# Designing a minibinder for a HIT domain-containing protein

A tryptophan, flanked by smaller hydrophobic residues along a helix, marks this site on a HIT domain-containing protein from Hyphomicrobiales. All structures and binding effects described here are computed, not measured.

Target sequence: MGDMYAQISRAWTVVMADGSVGNCRWCLANGLAGSDPAASNETQYMMLKATLPNPSAMIMPYRHVETPFEFSSEEWSDLGEMLTEAKRQLDQFQPEGFTIGWNVGAIGGQHIFHAHMHVVCRYEKDPKAGQGIRDFLR

Starting binder, 88 residues: SDDEETAAERMFPPEARALIAEAKRLRRAVREGTESPEAIVPQVVDLAFDIRRFIDANPGRQRQAAAIRQNFARLVMAIMENPRFGLN

A model of the two together, with the target as the first chain:
């Protein structure tokens, strides 16, 4: 009768083998992302955060890679397509501009080590309107 | 809702859609308590092997494999969190 736990554990191993890394939130297979993708293609999926003050999207490969420096040519091509889709969905929030990019490495501000590109709606009303990546060069 | 087929899933081939639908059906049965743990667990094991066969036969379908695994993971989490199964 401890048999039920063993059966579920075996089923998990059967399904998840070679499909994810540990408890990574952005390995979609782990089921930890909290929602279904808002869009996807063969190598990339997108999550949409429609909440104020800055609606945004995140675009991530299915493959567990930590940085965009490790993307394949196909992953880069699919990312370009997905970025166009991100803009299409974010246009409903009437962005006045965007900040787009990755934080790479802990020193670069990366907290979850599965590459995720932010696409962030920006507005003149933002407390830091007009401040972007160049602010790190001061 | 989590129980409904997403727009993306609707575009998948029939076999991928069927695997996702079965994961959702079982998750609903766990949540609603309509089947006993003893009835549910063998069906989860059967689904796991069906999923494995699909993944092995379709190594180039990353998008579909990720969606299937996501739904299977949600089913397992629902089981682990449900007191009726006594696994937590």
């Amino acid at each position: 009768m401890g048999d039920m736990y063993a059966q579920i554990s075996r089923a998990w191993t059967v399904v998840m083998a070679d499909g994810s890394v540990g408890n990574c939130r952005w390995c979609l297979a782990n089921g930890l992302a909290g929602s279904d993708p808002a869009a996807s293609n063969e190598t990339q999926y997108m999550m949409l955060k429609a909440t104020l003050p800055n609606p945004s999207a995140m675009i991530m490969p299915y493959r567990h890679v930590e940085t965009p420096f490790e993307f394949s040519s196909e992953e880069w091509s699919d990312l370009g397509e997905m970025l166009t889709e991100a803009k299409r969905q974010l246009d409903q929030f009437q962005p006045e501009g965007f900040t787009i990019g990755w934080n790479v490495g802990a020193i670069g501000g990366q907290h979850i080590f599965h590459a995720h590109m932010h696409v962030v709606c920006r507005y003149e009303k933002d407390p830091k309107a007009g401040q972007g990546i160049r602010d790190f060069l001061r | 809702s989590d129980d409904e087929e997403t727009a993306a899933e609707r575009m998948f081939p029939p076999e991928a859609r069927a695997l996702i639908a079965e994961a959702k059906r079982l998750r609903r049965a766990v949540r609603e308590g309509t089947e006993s743990p003893e009835a549910i667990v063998p069906q989860v094991v059967d689904l796991a092997f069906d999923i494995r066969r699909f993944i092995d036969a379709n190594p180039g379908r990353q998008r579909q494999a990720a969606a299937i695994r996501q739904n299977f993971a949600r089913l397992v989490m629902a089981i682990m969190e449900n007191p009726r199964f006594g696994l937590n």

The binder's third and fourth helices cover that tryptophan, target W12, and its neighbours, and reach loops bearing target D18, D36 and E42. Each variant mutates the best binder so far, called the incumbent.

1. R52L replaces a third-helix arginine that forms a salt bridge with target D18 and hydrogen bonds to the backbone of target V14 and A17. Which is predicted to bind more tightly, variant or incumbent? The incumbent. Leucine rests against target V14, R25 and W26, and binder R69 also loses its bridge to D18. The new packing apparently cannot repay the lost polar contacts.

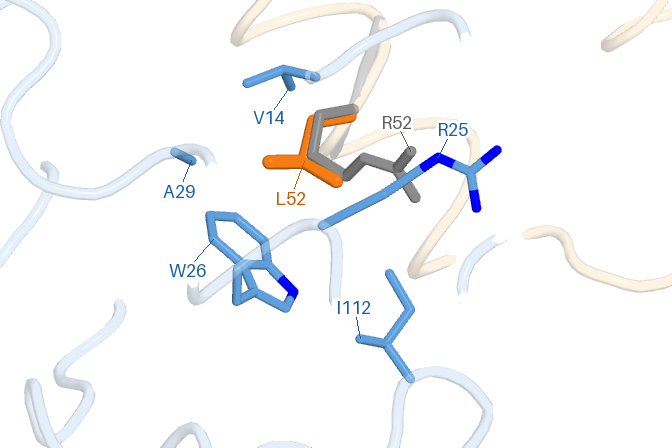
R52L near target V14, R25 and W26, with the old binder laid onto the new pose, the old side chain gray, the new one orange and target residues blue. These views use one predicted model apiece and draw its polar contacts as dashes; the text follows the consensus of the predictions, so the two can differ.

2. A8L/R69W/Q70K changes an alanine grazing target S40, an arginine bridging to target D18, and a glutamine contacting target L28 and S35. Does it reduce predicted affinity? Yes, affinity seems to decrease. Tryptophan keeps the arginine's contacts with target V15 and M16, and lysine meets target G31. Both bridges to D18 disappear, a plausible cause, though no mutation is isolated.

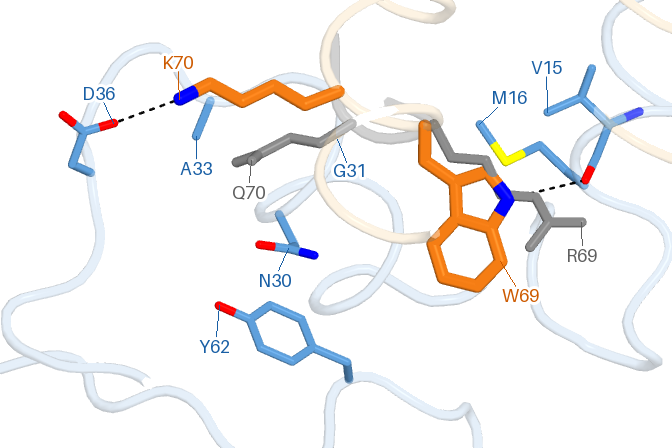
R69W and Q70K near target V15, M16 and G31.

3. R52A trims away the arginine that holds target V14, A17 and D18. Is it an upgrade for binding? No, it is a predicted downgrade. Alanine only brushes V14. As with leucine, the likely cost is the loss of arginine's charge and hydrogen bonds.

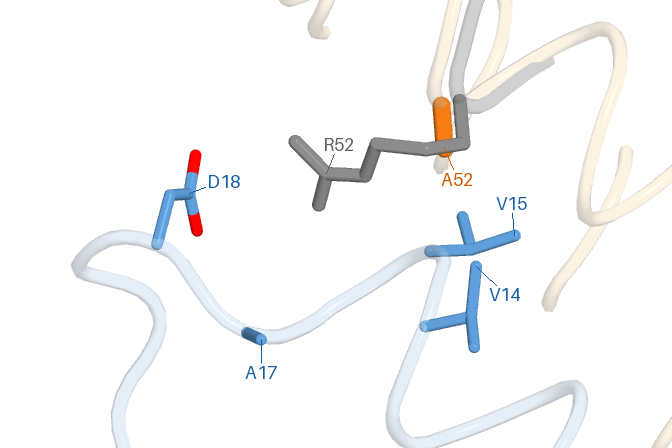
R52A near target V14, A17 and D18.

4. A8H/A48W/A66Y enlarges three alanines: the first grazes target S40, while the others sit against target A11 and Y62. How does this variant bind compared with the incumbent? Far more weakly, by prediction. No reliable bound arrangement emerges, so contacts cannot be read, but large rings may not fit where methyl groups did.

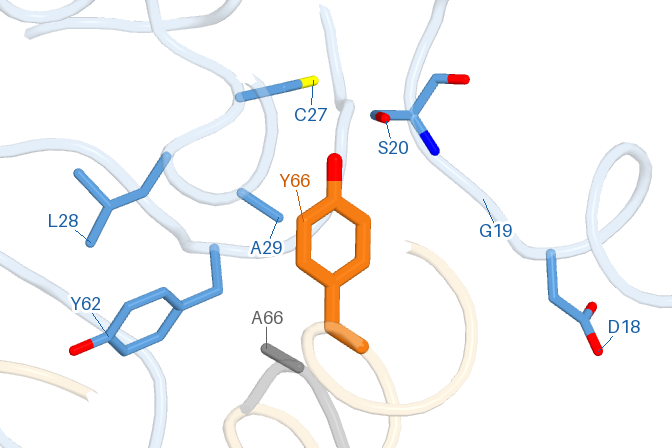
A66Y near target L28, A29 and Y62.

5. V45A/R52H/F72N alters a valine against target Q7, the arginine paired with target D18, and a phenylalanine covering target A11 and V15. If we make it, do we lose affinity? Yes, predicted affinity falls sharply. The binder cannot be placed with confidence, perhaps because hydrophobic packing and a salt bridge are stripped together.

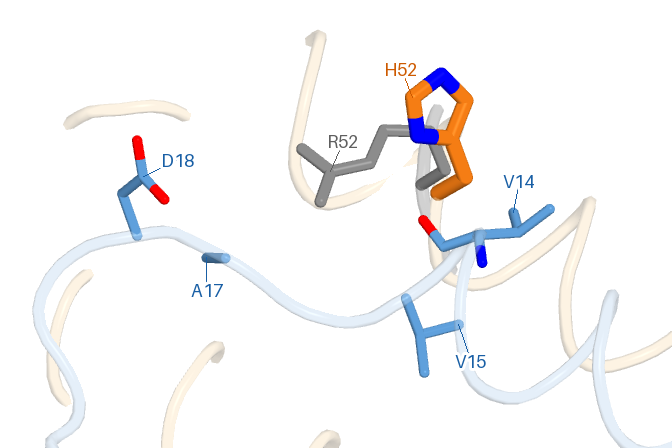
R52H near target V14, A17 and D18.

6. A48Y/F49D/F85V changes residues resting on target A11 and V14, plus a loop residue skimming target M4. Which is expected to bind more tightly, variant or incumbent? The incumbent, by a wide margin. The modelled complex is too uncertain to interpret, though crowding at A11 or a charge beside V14 could be responsible.

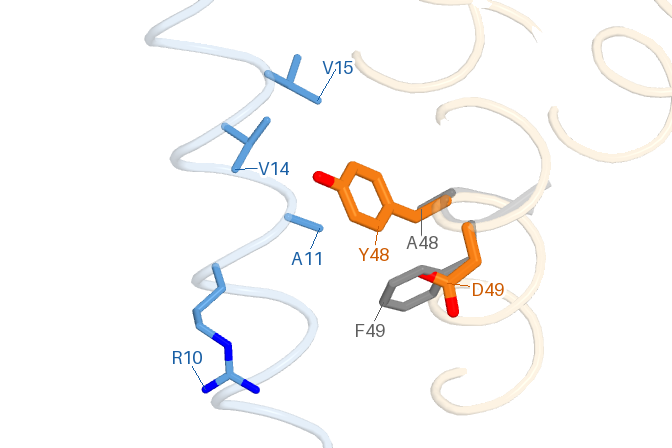
A48Y and F49D near target A11 and V14.

7. M77N replaces a fourth-helix methionine lying against target G31. Does it reduce predicted affinity? No, affinity seems steady, and the incumbent stays. Asparagine makes only glancing contact with target L32, suggesting that the methionine's packing contributes little.

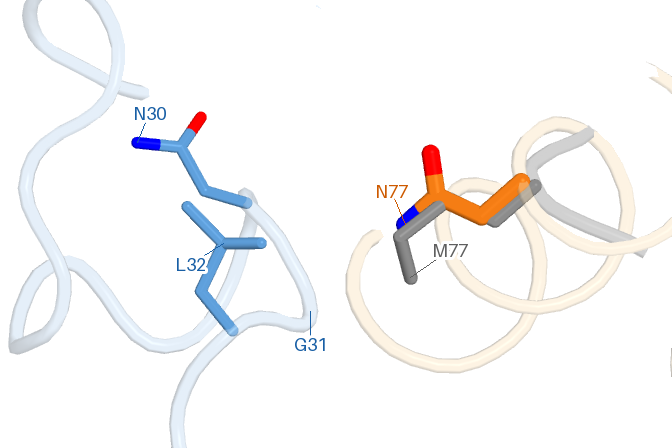
M77N near target N30, G31 and L32.

8. I51W enlarges a third-helix isoleucine that rests on target V15. Is it an upgrade for binding? No, it is a large predicted downgrade. Tryptophan still meets V15, and binder R63 gains a backbone hydrogen bond with target E42, but binder Q70 and R74 lose their bonds to target S35. The bulk may disturb how the neighbouring helix sits.

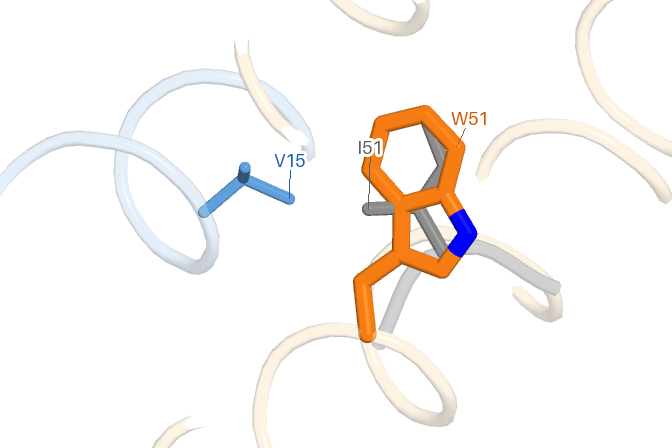
I51W beside target V15.

9. R61K swaps a loop arginine that lightly touches target E42. How does this variant bind compared with the incumbent? It is predicted to bind more tightly and becomes the incumbent. Lysine's own contact is just as light, but binder R63 gains a backbone hydrogen bond to E42, so the loop may settle more favorably.

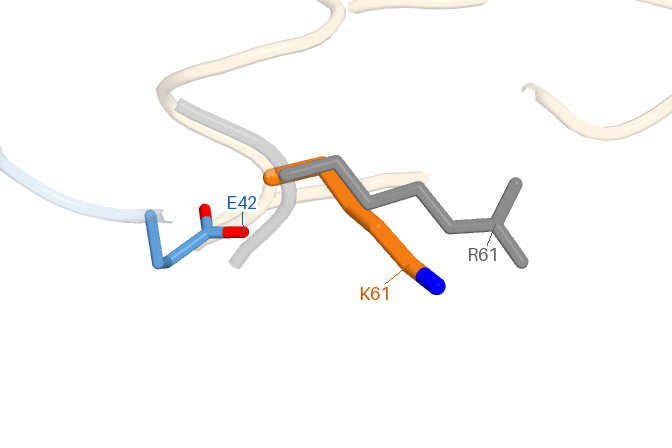
R61K beside target E42.

10. A8T/Q70F/F85Y changes two residues skimming target S40 and M1, and the glutamine contacting target L28 and S35. If we make it, do we lose affinity? Yes, computed affinity falls. Binder F70 lies against target G31 and L32, while binder R74 loses its links to target S35 and D36, and binder R63 its new backbone bond. Those polar losses may outweigh the added packing.

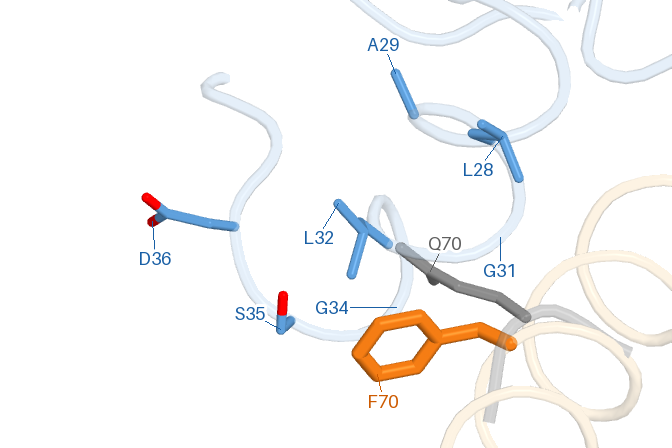
Q70F near target G31, L32, S35 and D36.

11. R52H/A66E/Q70S replaces the arginine paired with target D18, the alanine against target Y62, and the glutamine on target L28. Which is predicted to bind more tightly, variant or incumbent? The incumbent, by far. The binder shifts: histidine holds target V14 without bridging to D18, and neither glutamate nor serine finds a lasting partner. Weakening several footholds at once probably explains the drop.

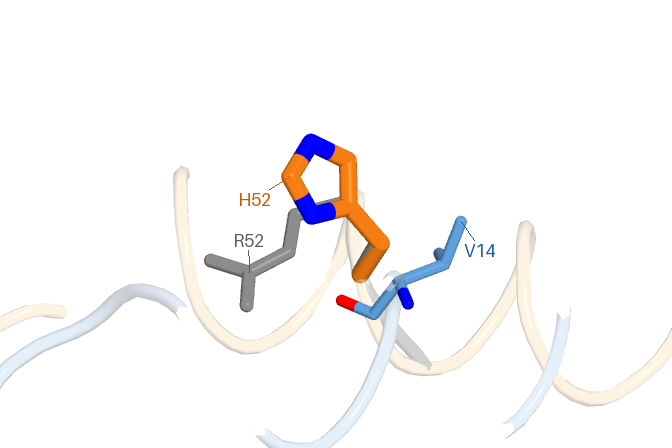
R52H beside target V14, with the old binder laid onto the new pose.

12. N88Q lengthens the binder's terminal residue, which has no stable contact with the target. Does it reduce predicted affinity? Yes, affinity seems to decrease. Glutamine finds no partner either, so the contacts do not explain this result.

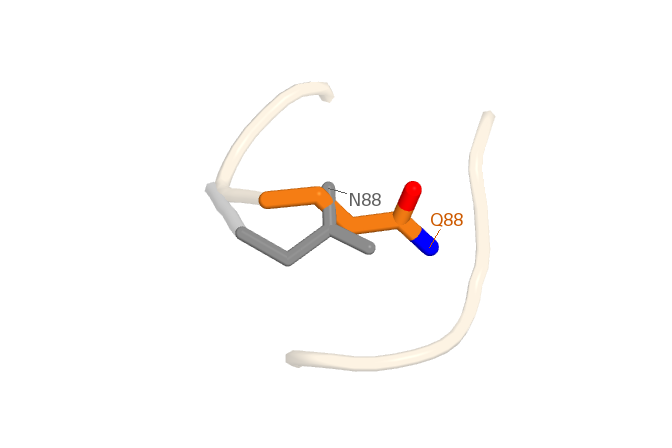
N88Q, with no target residue close enough to be drawn.

13. D46A/Q70L/M77R changes an aspartate with no regular target partner, the glutamine on target L28 and S35, and the methionine on target G31. Is it an upgrade for binding? Yes, it is a predicted upgrade, and all three mutations carry forward. Leucine keeps the L28 packing, while arginine hydrogen-bonds to the backbone of target N30 and G31. Either could help, as could a more positive binder facing an acidic site; their shares are unknown.

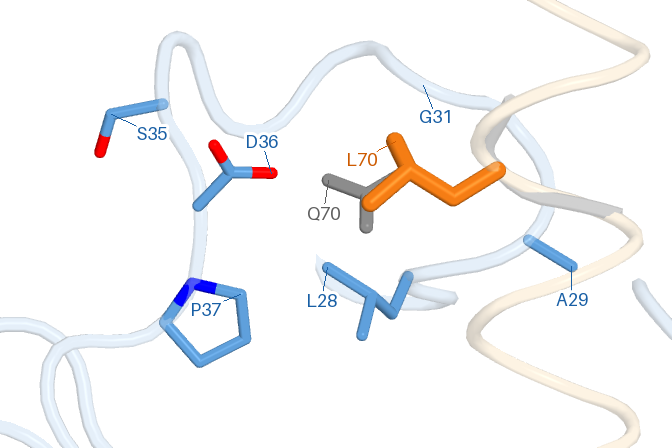
Q70L near target L28, G31 and S35.

14. D2E/E38M/G60K alters an aspartate now near the like-charged target D36, and residues grazing target M4 and E42. How does this variant bind compared with the incumbent? More tightly, by prediction, so it takes over. Binder E2 and M38 make no lasting target contact, K60 only brushes target E42, and binder T6 regains contact with D36. Reduced charge repulsion is a plausible reason, but no single mutation can take the credit.

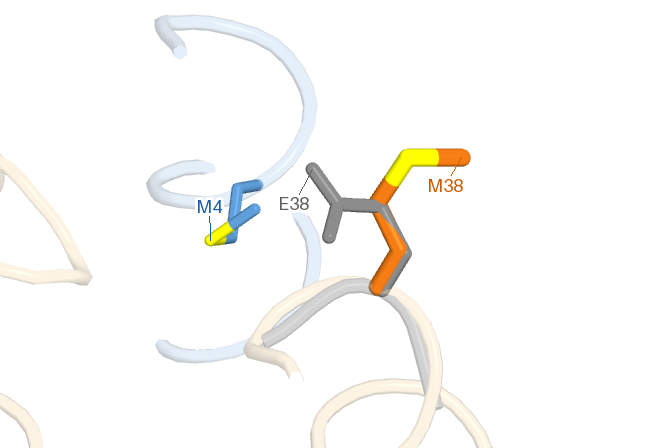
E38M near target M4.

15. F85A removes a loop phenylalanine's ring that skims target M4. If we make it, do we lose affinity? No, predicted affinity is kept, and the incumbent stays. Alanine grazes target M1 and M4, binder V76 picks up target I8, and binder V45 releases target Q7. The ring appears to add little to the interface.

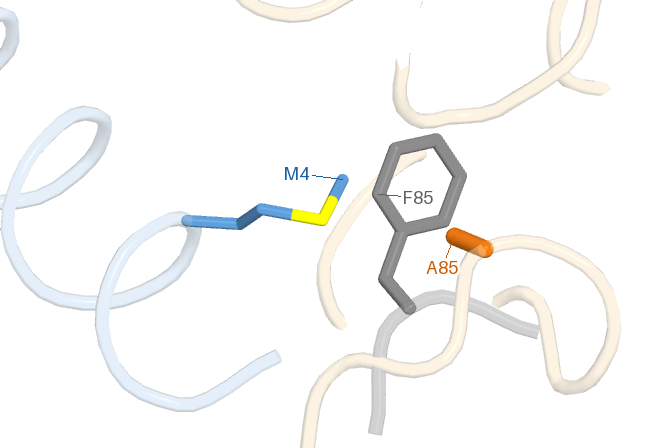
F85A near target M4.

16. A48R/F49Y/R77N changes the residues against target A11 and V14, and the arginine bonded to target N30. Which is expected to bind more tightly, variant or incumbent? The incumbent, by a large margin. Binder R48 trades A11 for target V14 and V15, tyrosine stays on V14, and asparagine loses touch with the target. Bulk at position 48 and the lost N30 bond may both contribute.

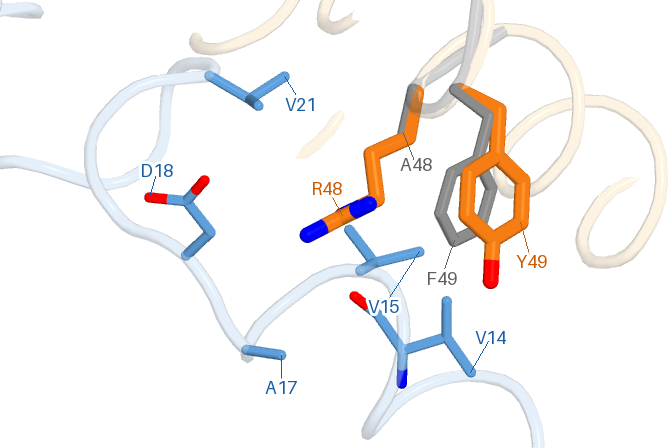
A48R and F49Y near target V14 and V15, with the old binder laid onto the new pose.

The best design is variant 14, carrying D2E/E38M/D46A/G60K/R61K/Q70L/M77R. It is predicted to bind far better than the starting binder, with a confidently modelled interface.

Final sequence: SEDEETAAERMFPPEARALIAEAKRLRRAVREGTESPMAIVPQVVALAFDIRRFIDANPKKQRQAAAIRLNFARLVRAIMENPRFGLN

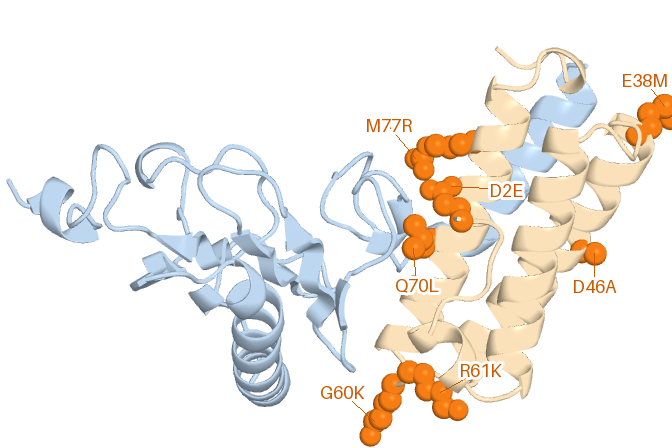
The final complex, with the target pale blue, the binder pale orange and side chains that differ from the start as orange spheres.

Against this target, the predictions favor a close-fitting hydrophobic core. Binder V41, V44, A48, F49, I51 and F72 cover target M4, I8, A11, V14 and V15, while binder A73 and V76 cover target W12. Isoleucine suits binder position 51 far better than tryptophan. Alanine looks safest at 48 and 66: every variant enlarging either fares far worse, though always alongside other mutations.

Around the core, the predictions favor arginines that reach acidic side chains and exposed backbone. Binder R52 and R69 pair with target D18, binder R74 with target D36, and binder R63 bonds to target S40 and E42. The evidence is most direct for R52. Lysine is favored at binder position 61, while L70, R77 and the removal of negative charges are supported only in combination. Avoid crowding the core, giving up the D18 salt bridges, or trading polar contacts for extra bulk.